Researcher: A histidine, flanked by a threonine and an arginine, sits in a loop of our target, a CBS domain-containing protein from Pseudonocardia, shown here as what may be a single domain.

The target sequence is MRVQDVMRRAGTVEAGMPIPTASAVLAARGDEVAPVADSSGRLVGVVTRGDLAGPVLPNGWQLELDPEAVVAAVMTHRPVVVRPGDDLGAVVSLMRTRALPAVAVGDGARVVGVLLLADAARAVDPVGR

The starting minibinder, 63 residues long, is SPLELAIKAAANGDREEAMKYLEEYMEEVKGDPELSEIAEAVAGYLRYEKFGKVRIVLKRVFQ

Predicted complex (target, then binder):
């Protein structure tokens, strides 16, 4: 199984984008996750729709994020980049060892998608949990 | 206070410093199971460097 078999293809958002704007962009695209670029187009993070929502606490509270906060405040910084053709099992091991909930997927100089650990782990070990 | 130091460290993006002070504060609230569970959730956000979420929870729930 390769990374490309499980990865999500998604367009970028900007690190300085307001969180409500980024949430609306992901919703309009139907994307659950996006790579994050800085103002020069460099990959600086990965963000999920869950990241853009306020934290949900164990007691059931959902808190609101600061309305002036930007994507950079909630994104996963310094994302690891893997290739679409990389072995999925090897990448899951890397993600678990380094506690990475998501990695970017690159094809040469461009980002082509995002791999979520939850998706990857499910695909390589459907009965192992 | 450990709480104020944890909030400041999270604002600076310093995961290790923020975790140190969060763990000190967790000792202060260990007698409250609900607050302890919430503090563990904050530690989870902090491990993945979700500093904005860390700060919001610390400020809204514990301050």
């Amino acid at each position: 199984m390769r990374v490309q078999d499980v990865m999500r293809r998604a367009g970028t958002v900007e690190a300085g984008m307001p969180i409500p704007t980024a949430s609306a962009v992901l919703a309009a695209r139907g994307d659950e996750v996006a790579p994050v670029a800085d103002s020069s187009g460099r990959l600086v993070g990965v963000v999920t729709r869950g990241d853009l929502a306020g934290p949900v606490l164990p007691n059931g509270w959902q808190l609101e994020l600061d309305p002036e906060a930007v994507v950079a405040a909630v994104m996963t910084h310094r994302p690891v980049v893997v290739r679409p053709g990389d072995d999925l099992g090897a990448v899951v091991s890397l993600m678990r060892t380094r506690a990475l909930p998501a990695v970017a997927v690159g094809d040469g100089a461009r980002v082509v998608g995002v791999l979520l650990l939850a998706d990857a782990a499910r695909a390589v070990d459907p009965v192992g949990r | 206070s450990p709480l104020e130091l944890a909030i400041k460290a999270a604002a600076n993006g310093d995961r290790e410093e923020a975790m140190k002070y969060l763990e000190e504060y967790m000792e202060e609230v260990k007698g409250d199971p609900e607050l302890s569970e919430i503090a563990e959730a904050v530690a989870g956000y902090l491990r993945y460097e979700k500093f904005g979420k860390v700060r919001i929870v610390l400020k809204r729930v514990f301050q």

Modeller: Every structure and binding verdict here comes from computation, not experiment. Each design is compared with the running best, and its replacements carry forward only if it comes out ahead.

Researcher: What happens with Y to Q at position 48, in the binder's third helix?

Modeller: The starting binder has no reliable placement on the target, so its Y48 has no known partner. The replacement is disfavored by the calculation. The placement stays uncertain, leaving no contacts to explain why.

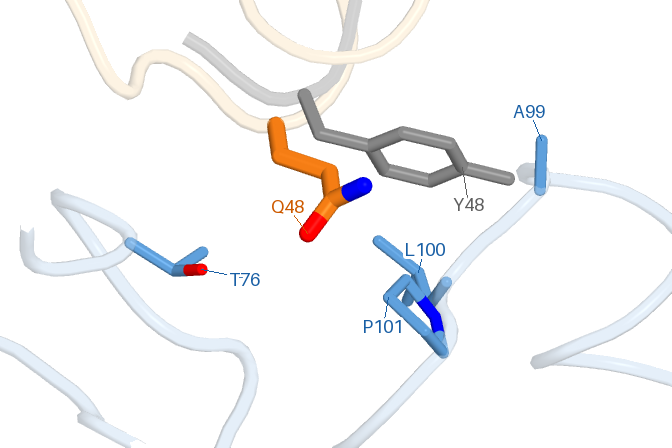
Y to Q at position 48 near target T76, A99 and P101, with the old side chain gray, the new one orange and target residues blue. Each close-up shows one of several predicted models, with close polar atoms joined by dashes; the text follows the consensus of the predictions, so the two can differ.

Researcher: And E to D at both position 34, in that helix, and position 49, in the following loop?

Modeller: Neither glutamate has a dependable contact. Shortening them is predicted to diminish binding. Both charges remain, and the binder still finds no definite pose.

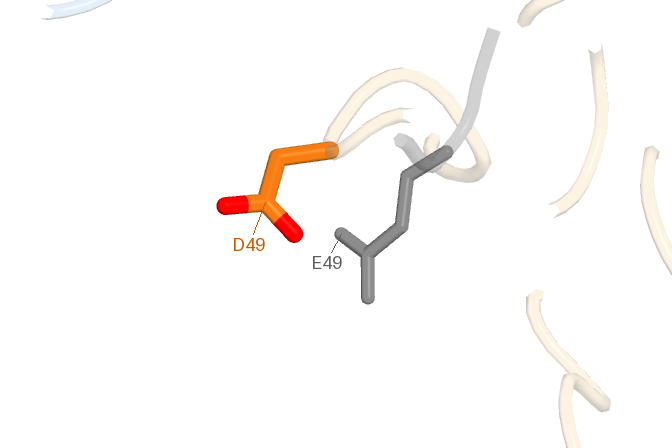
E to D at position 49, with the old binder laid onto the new pose and no target residue close enough to draw.

Researcher: How about E to N at position 49, with K to L at position 53 in the fourth helix?

Modeller: Both begin without established partners. The calculation favors this design, which becomes the running best. A defined interface appears: binder N49 lies against target H77 and hydrogen-bonds to its backbone, including a backbone-to-backbone link. Binder L53 nestles against target P55 and V74, while its backbone bonds to that of target A73. Leucine probably suits this nonpolar patch better than charged lysine, though the two replacements share the credit.

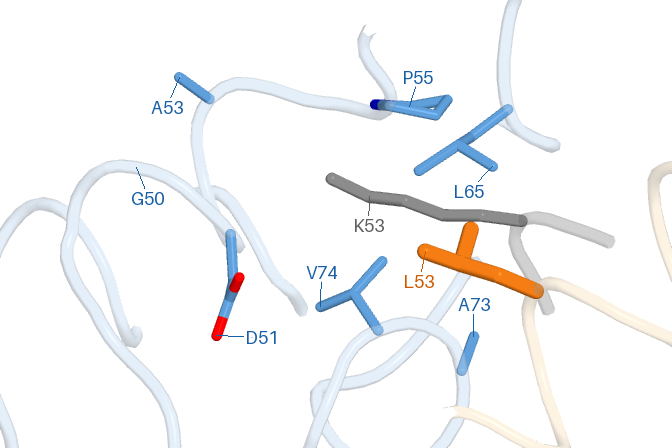
K to L at position 53, with target P55, A73 and V74.

Researcher: What of N to H at position 49 and G to R at position 52?

Modeller: Binder N49 holds target H77, and binder G52 just grazes target A72, A73 and H77. The pair is disfavored by the calculation. The pose becomes uncertain, perhaps because histidine disturbs the backbone bonds or arginine is too bulky there.

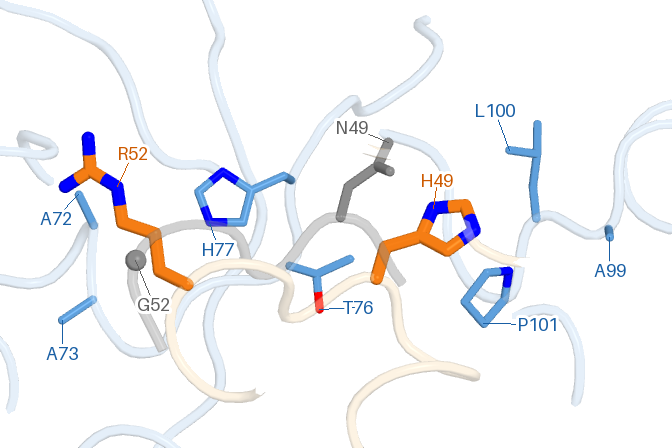
N to H at position 49 and G to R at position 52, near target A73 and H77.

Researcher: Suppose we take G to E at position 13, in the binder's first loop, and R to Q at position 60, in its fourth helix?

Modeller: Binder G13 hydrogen-bonds through its backbone to target R78. Binder R60 rests on target L63 and bonds to the backbone of target E64. Together the replacements are predicted to boost binding, giving a new running best. Binder E13 forms a salt bridge with target R78, and binder Q60 keeps the backbone bond while leaning on target E64. Binder V57 also reaches target L57, though binder N12 loses its bond to target R78. The charge pairing is a plausible cause, but it is not isolated.

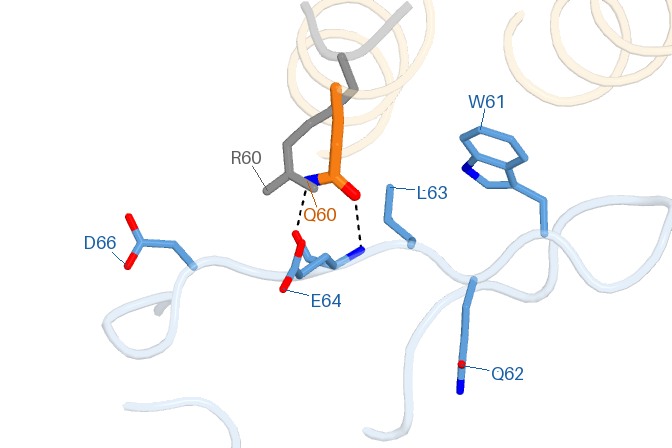
R to Q at position 60, beside target L63 and E64.

Researcher: What about I to F at position 56 and V to L at position 57?

Modeller: Both fourth-helix residues touch target L63, and the valine also meets target L57. Here the calculation disfavors the larger pair. They keep those partners, and binder F56 adds target L65, but hydrogen bonds to target N59 and E64 disappear, as does binder Y45's contact with target L57. The added bulk may shift the binder.

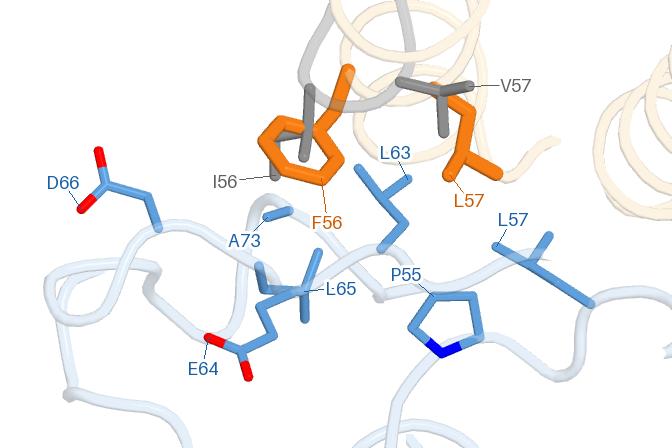
I to F at position 56 and V to L at position 57, near target L57, L63 and L65.

Researcher: And N to S at position 12, with L to W at position 53?

Modeller: Binder N12, in the first helix, only brushes target R78, while binder L53 sits against target P55 and V74. Predicted binding is sharply diminished. No trustworthy pose remains, and the likelier culprit is tryptophan, which may be too large for that patch.

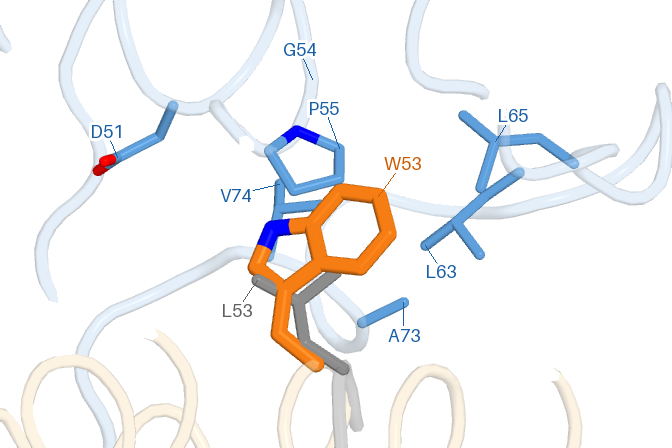
L to W at position 53, with target P55, A73 and V74.

Researcher: How does Y to M at position 45 fare with G to N at position 52?

Modeller: Binder Y45, in the third helix, leans on target L57, and binder G52 skims target A73 and H77. The calculation is essentially indifferent, so the running best stands. Binder N52 touches target A73 and bonds to the backbone of target A72, but binder M45 makes only faint contact and binder L53 loses target V74. Gains and losses may cancel.

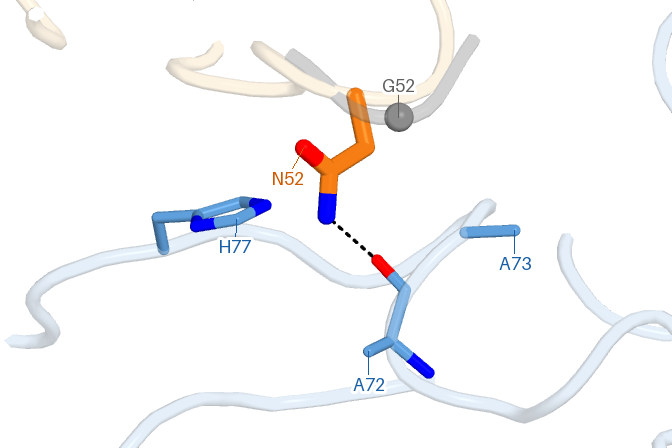
G to N at position 52, near target A72, A73 and H77.

Researcher: What does A to L at position 41 do?

Modeller: This third-helix alanine rests against target P58. Predicted binding stays about level, and the replacement is not kept. Binder L41 meets target L57, and new contacts form with target D51, R78 and A99. Possibly offsetting these, binder E37, I38 and Y45 let go of target N59, W61 and L57, respectively.

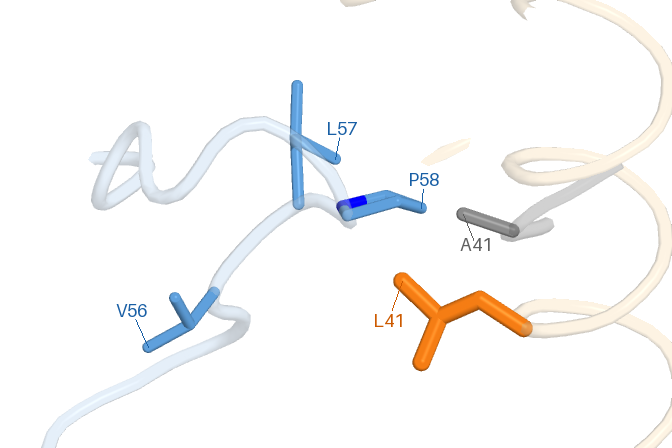
A to L at position 41, beside target L57 and P58.

Researcher: Consider E to D at position 37 and F to I at position 51.

Modeller: Binder E37 touches target P58 and hydrogen-bonds to target N59, while binder F51 lies against target H77. This design is predicted to diminish binding. Its placement is unreliable: aspartate may lack the reach, or isoleucine may be a poor substitute for a flat ring against histidine.

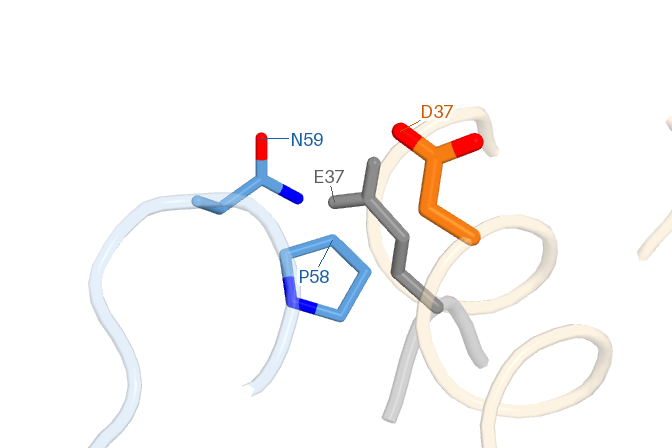
E to D at position 37, near target P58 and N59.

Researcher: What about F to L at position 51 and L to I at position 53?

Modeller: These binder residues cover target H77 and the target's P55 and V74 patch, respectively. The calculation strongly disfavors the combination. The defined pose is lost although both side chains stay hydrophobic, which suggests that shape matters at one or both positions.

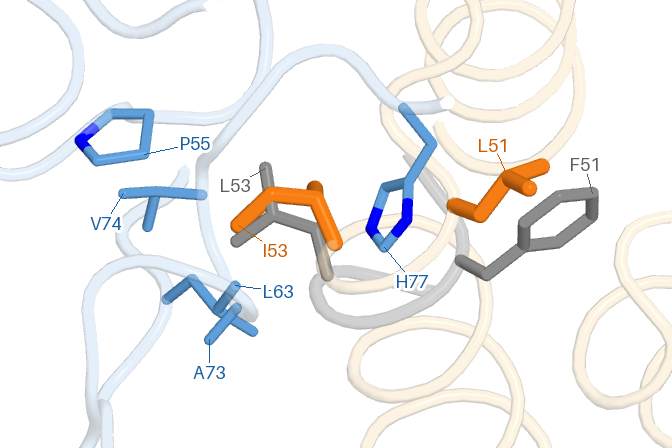
F to L at position 51 and L to I at position 53, with target P55, V74 and H77.

Researcher: And K to L at position 50, with Q to K at position 60?

Modeller: Binder K50, in a loop, makes a salt bridge with target D51 and a hydrogen bond to target T76. Binder Q60 bonds to the backbone of target E64. The replacements are predicted to diminish binding greatly. The binder no longer settles in place. Leucine cannot pair with an aspartate, a likely cause, though the new lysine may contribute.

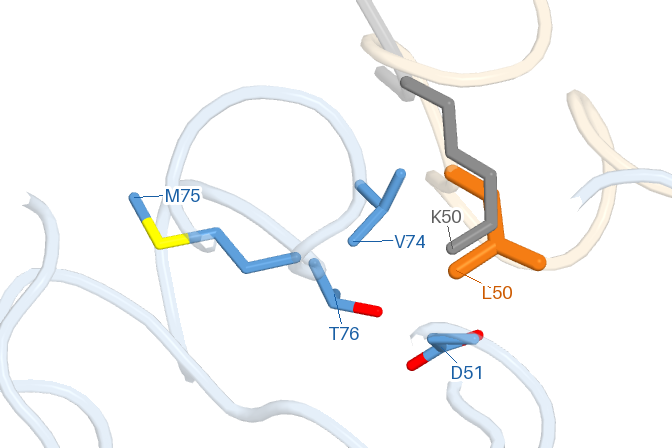
K to L at position 50, near target D51 and T76.

Researcher: How does Y to Q at position 48 do in the current running best?

Modeller: Binder Y48 now makes glancing contact with target T76. This time the replacement is favored by the calculation and carries forward. Binder Q48 hydrogen-bonds through its backbone to target T76, and binder E13 gains a backbone bond to target R78, though binder K50 loses its bond to target T76 and binder Y45 leaves target L57. The slimmer side chain may let the backbone seat better, which would help only once the binder has a pose.

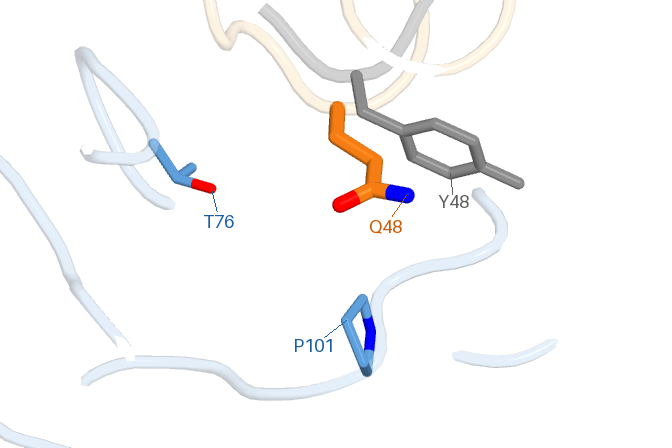
Y to Q at position 48, beside target T76 and P101.

Researcher: What about R to Q at position 15, in the second helix?

Modeller: Binder R15 sits near target R98, positive charge beside positive charge. Predicted binding hardly moves, and the arginine stays. Binder Q15 finds no lasting partner, so the repulsion it removes is probably minor.

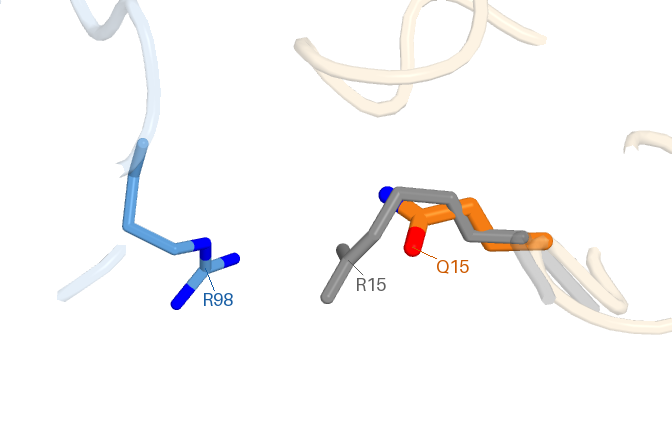
R to Q at position 15, near target R98.

Researcher: Take V to I at position 29, I to T at position 38 and A to L at position 41.

Modeller: Binder V29, in the second helix, has no stable target contact. Binder I38 lies on target P58 and W61, and binder A41 grazes target L57 and P58. The trio is predicted to boost binding greatly and becomes the running best. Binder L41 presses against target L57, binder T38 touches that loop only lightly, and binder I29 stays off the target. Binder E34 takes over from E37 in bonding to target N59, and binder K50 settles against target D51 and T76, while the backbone bond to target A73 and a contact with target L65 go. This leucine made little difference alone in an earlier design, so it may need the smaller threonine nearby, but no single cause is isolated.

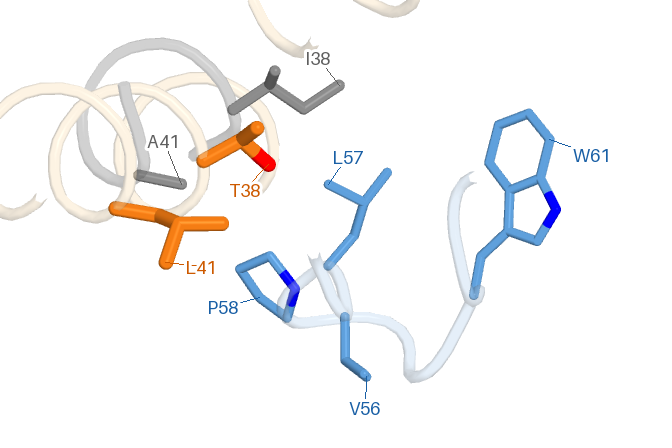
I to T at position 38 and A to L at position 41, near target L57, P58 and W61.

Researcher: And N to E at position 12, with L to K at position 35?

Modeller: Neither residue consistently touches the target. The calculation shows no real preference, so neither replacement is kept. The new charges also lack partners, which probably explains it.

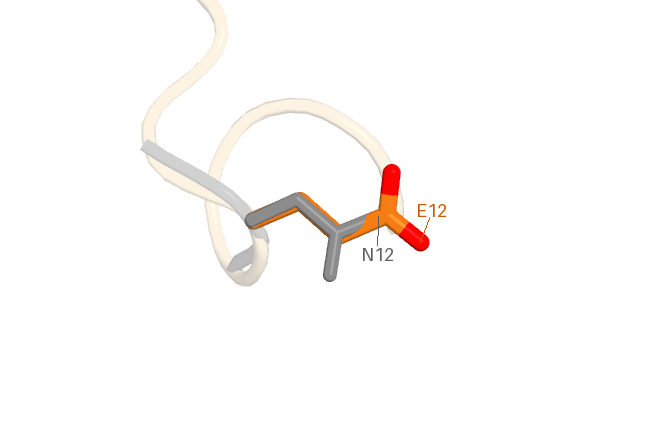
N to E at position 12, with no target residue close enough to draw.

Researcher: What if L to K at position 35 comes with V to A at position 42?

Modeller: Both third-helix residues lie outside the interface. Predicted binding is about unchanged, and the running best holds. Neither new side chain engages the target, and binder V57 slips off target L63 at little apparent cost.

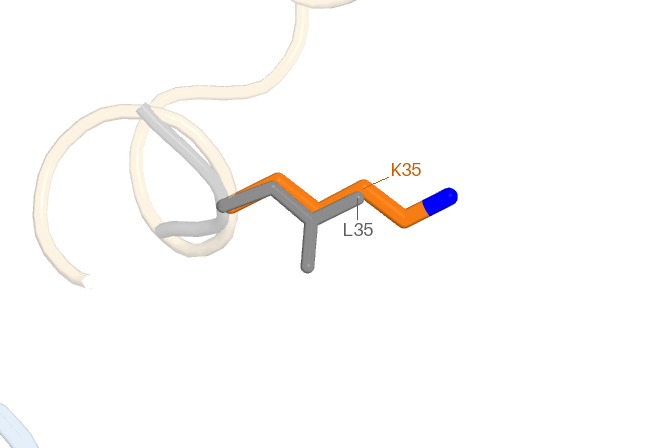
L to K at position 35, with no target residue close enough to draw.

Researcher: How about Q to H at position 48 and V to L at position 57?

Modeller: Binder Q48 bonds through its backbone to target T76 and touches target P101, while binder V57 meets target P55 and L63. This design is heavily disfavored by the calculation. Binder H48 bonds instead to the backbone of target A99, binder L57 keeps only target L63, and binder K50 no longer lies snugly against target D51 and T76. New hydrogen bonds to target A73, T76 and H77 apparently cannot make up for the looser fit.

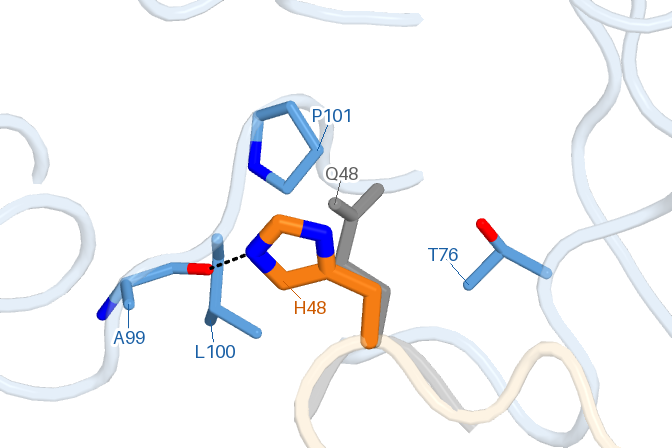
Q to H at position 48, near target T76, A99 and P101.

Researcher: Which design is best overall?

Modeller: The one carrying E13, I29, T38, L41, Q48, N49, L53 and Q60. It is strongly favored over the start, with a confidently predicted interface.

Its sequence is SPLELAIKAAANEDREEAMKYLEEYMEEIKGDPELSETAELVAGYLRQNKFGLVRIVLKQVFQ

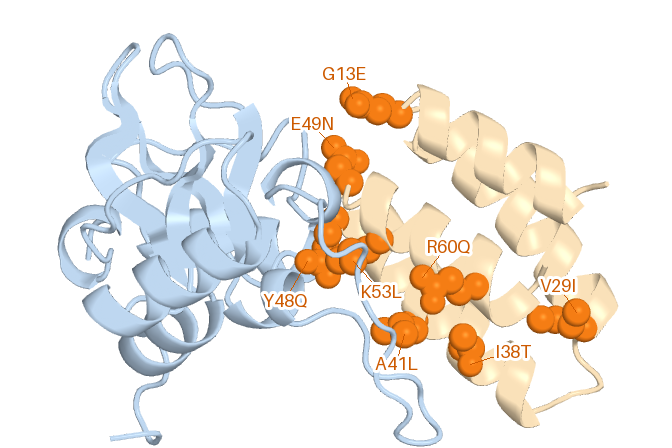
The final complex, with the target pale blue, the binder pale orange and side chains that differ from the start as orange spheres.

Researcher: So what does this target want from a binder?

Modeller: The predictions favor a polar grip on the target's T76 to R78 loop: glutamine at binder position 48, asparagine at 49 bonding to the backbone of target H77, and phenylalanine at 51 against that histidine. Opposite charges flank it, with binder E13 meeting target R78 and binder K50 meeting target D51.

They also favor medium-sized hydrophobic side chains on the nonpolar surface: binder L53 on target P55 and V74, binder V57 on target P55 and L63, and binder L41 and V61 on target L57. At the edges, binder E34 and Q60 hydrogen-bond to target N59 and E64.

The calculations argue against tryptophan or isoleucine at binder position 53, leucine at 57, histidine at 48 or 49, and losing the ring at 51 or the charge at 50. Each of those warnings comes from paired replacements, so the blame on any one remains an inference.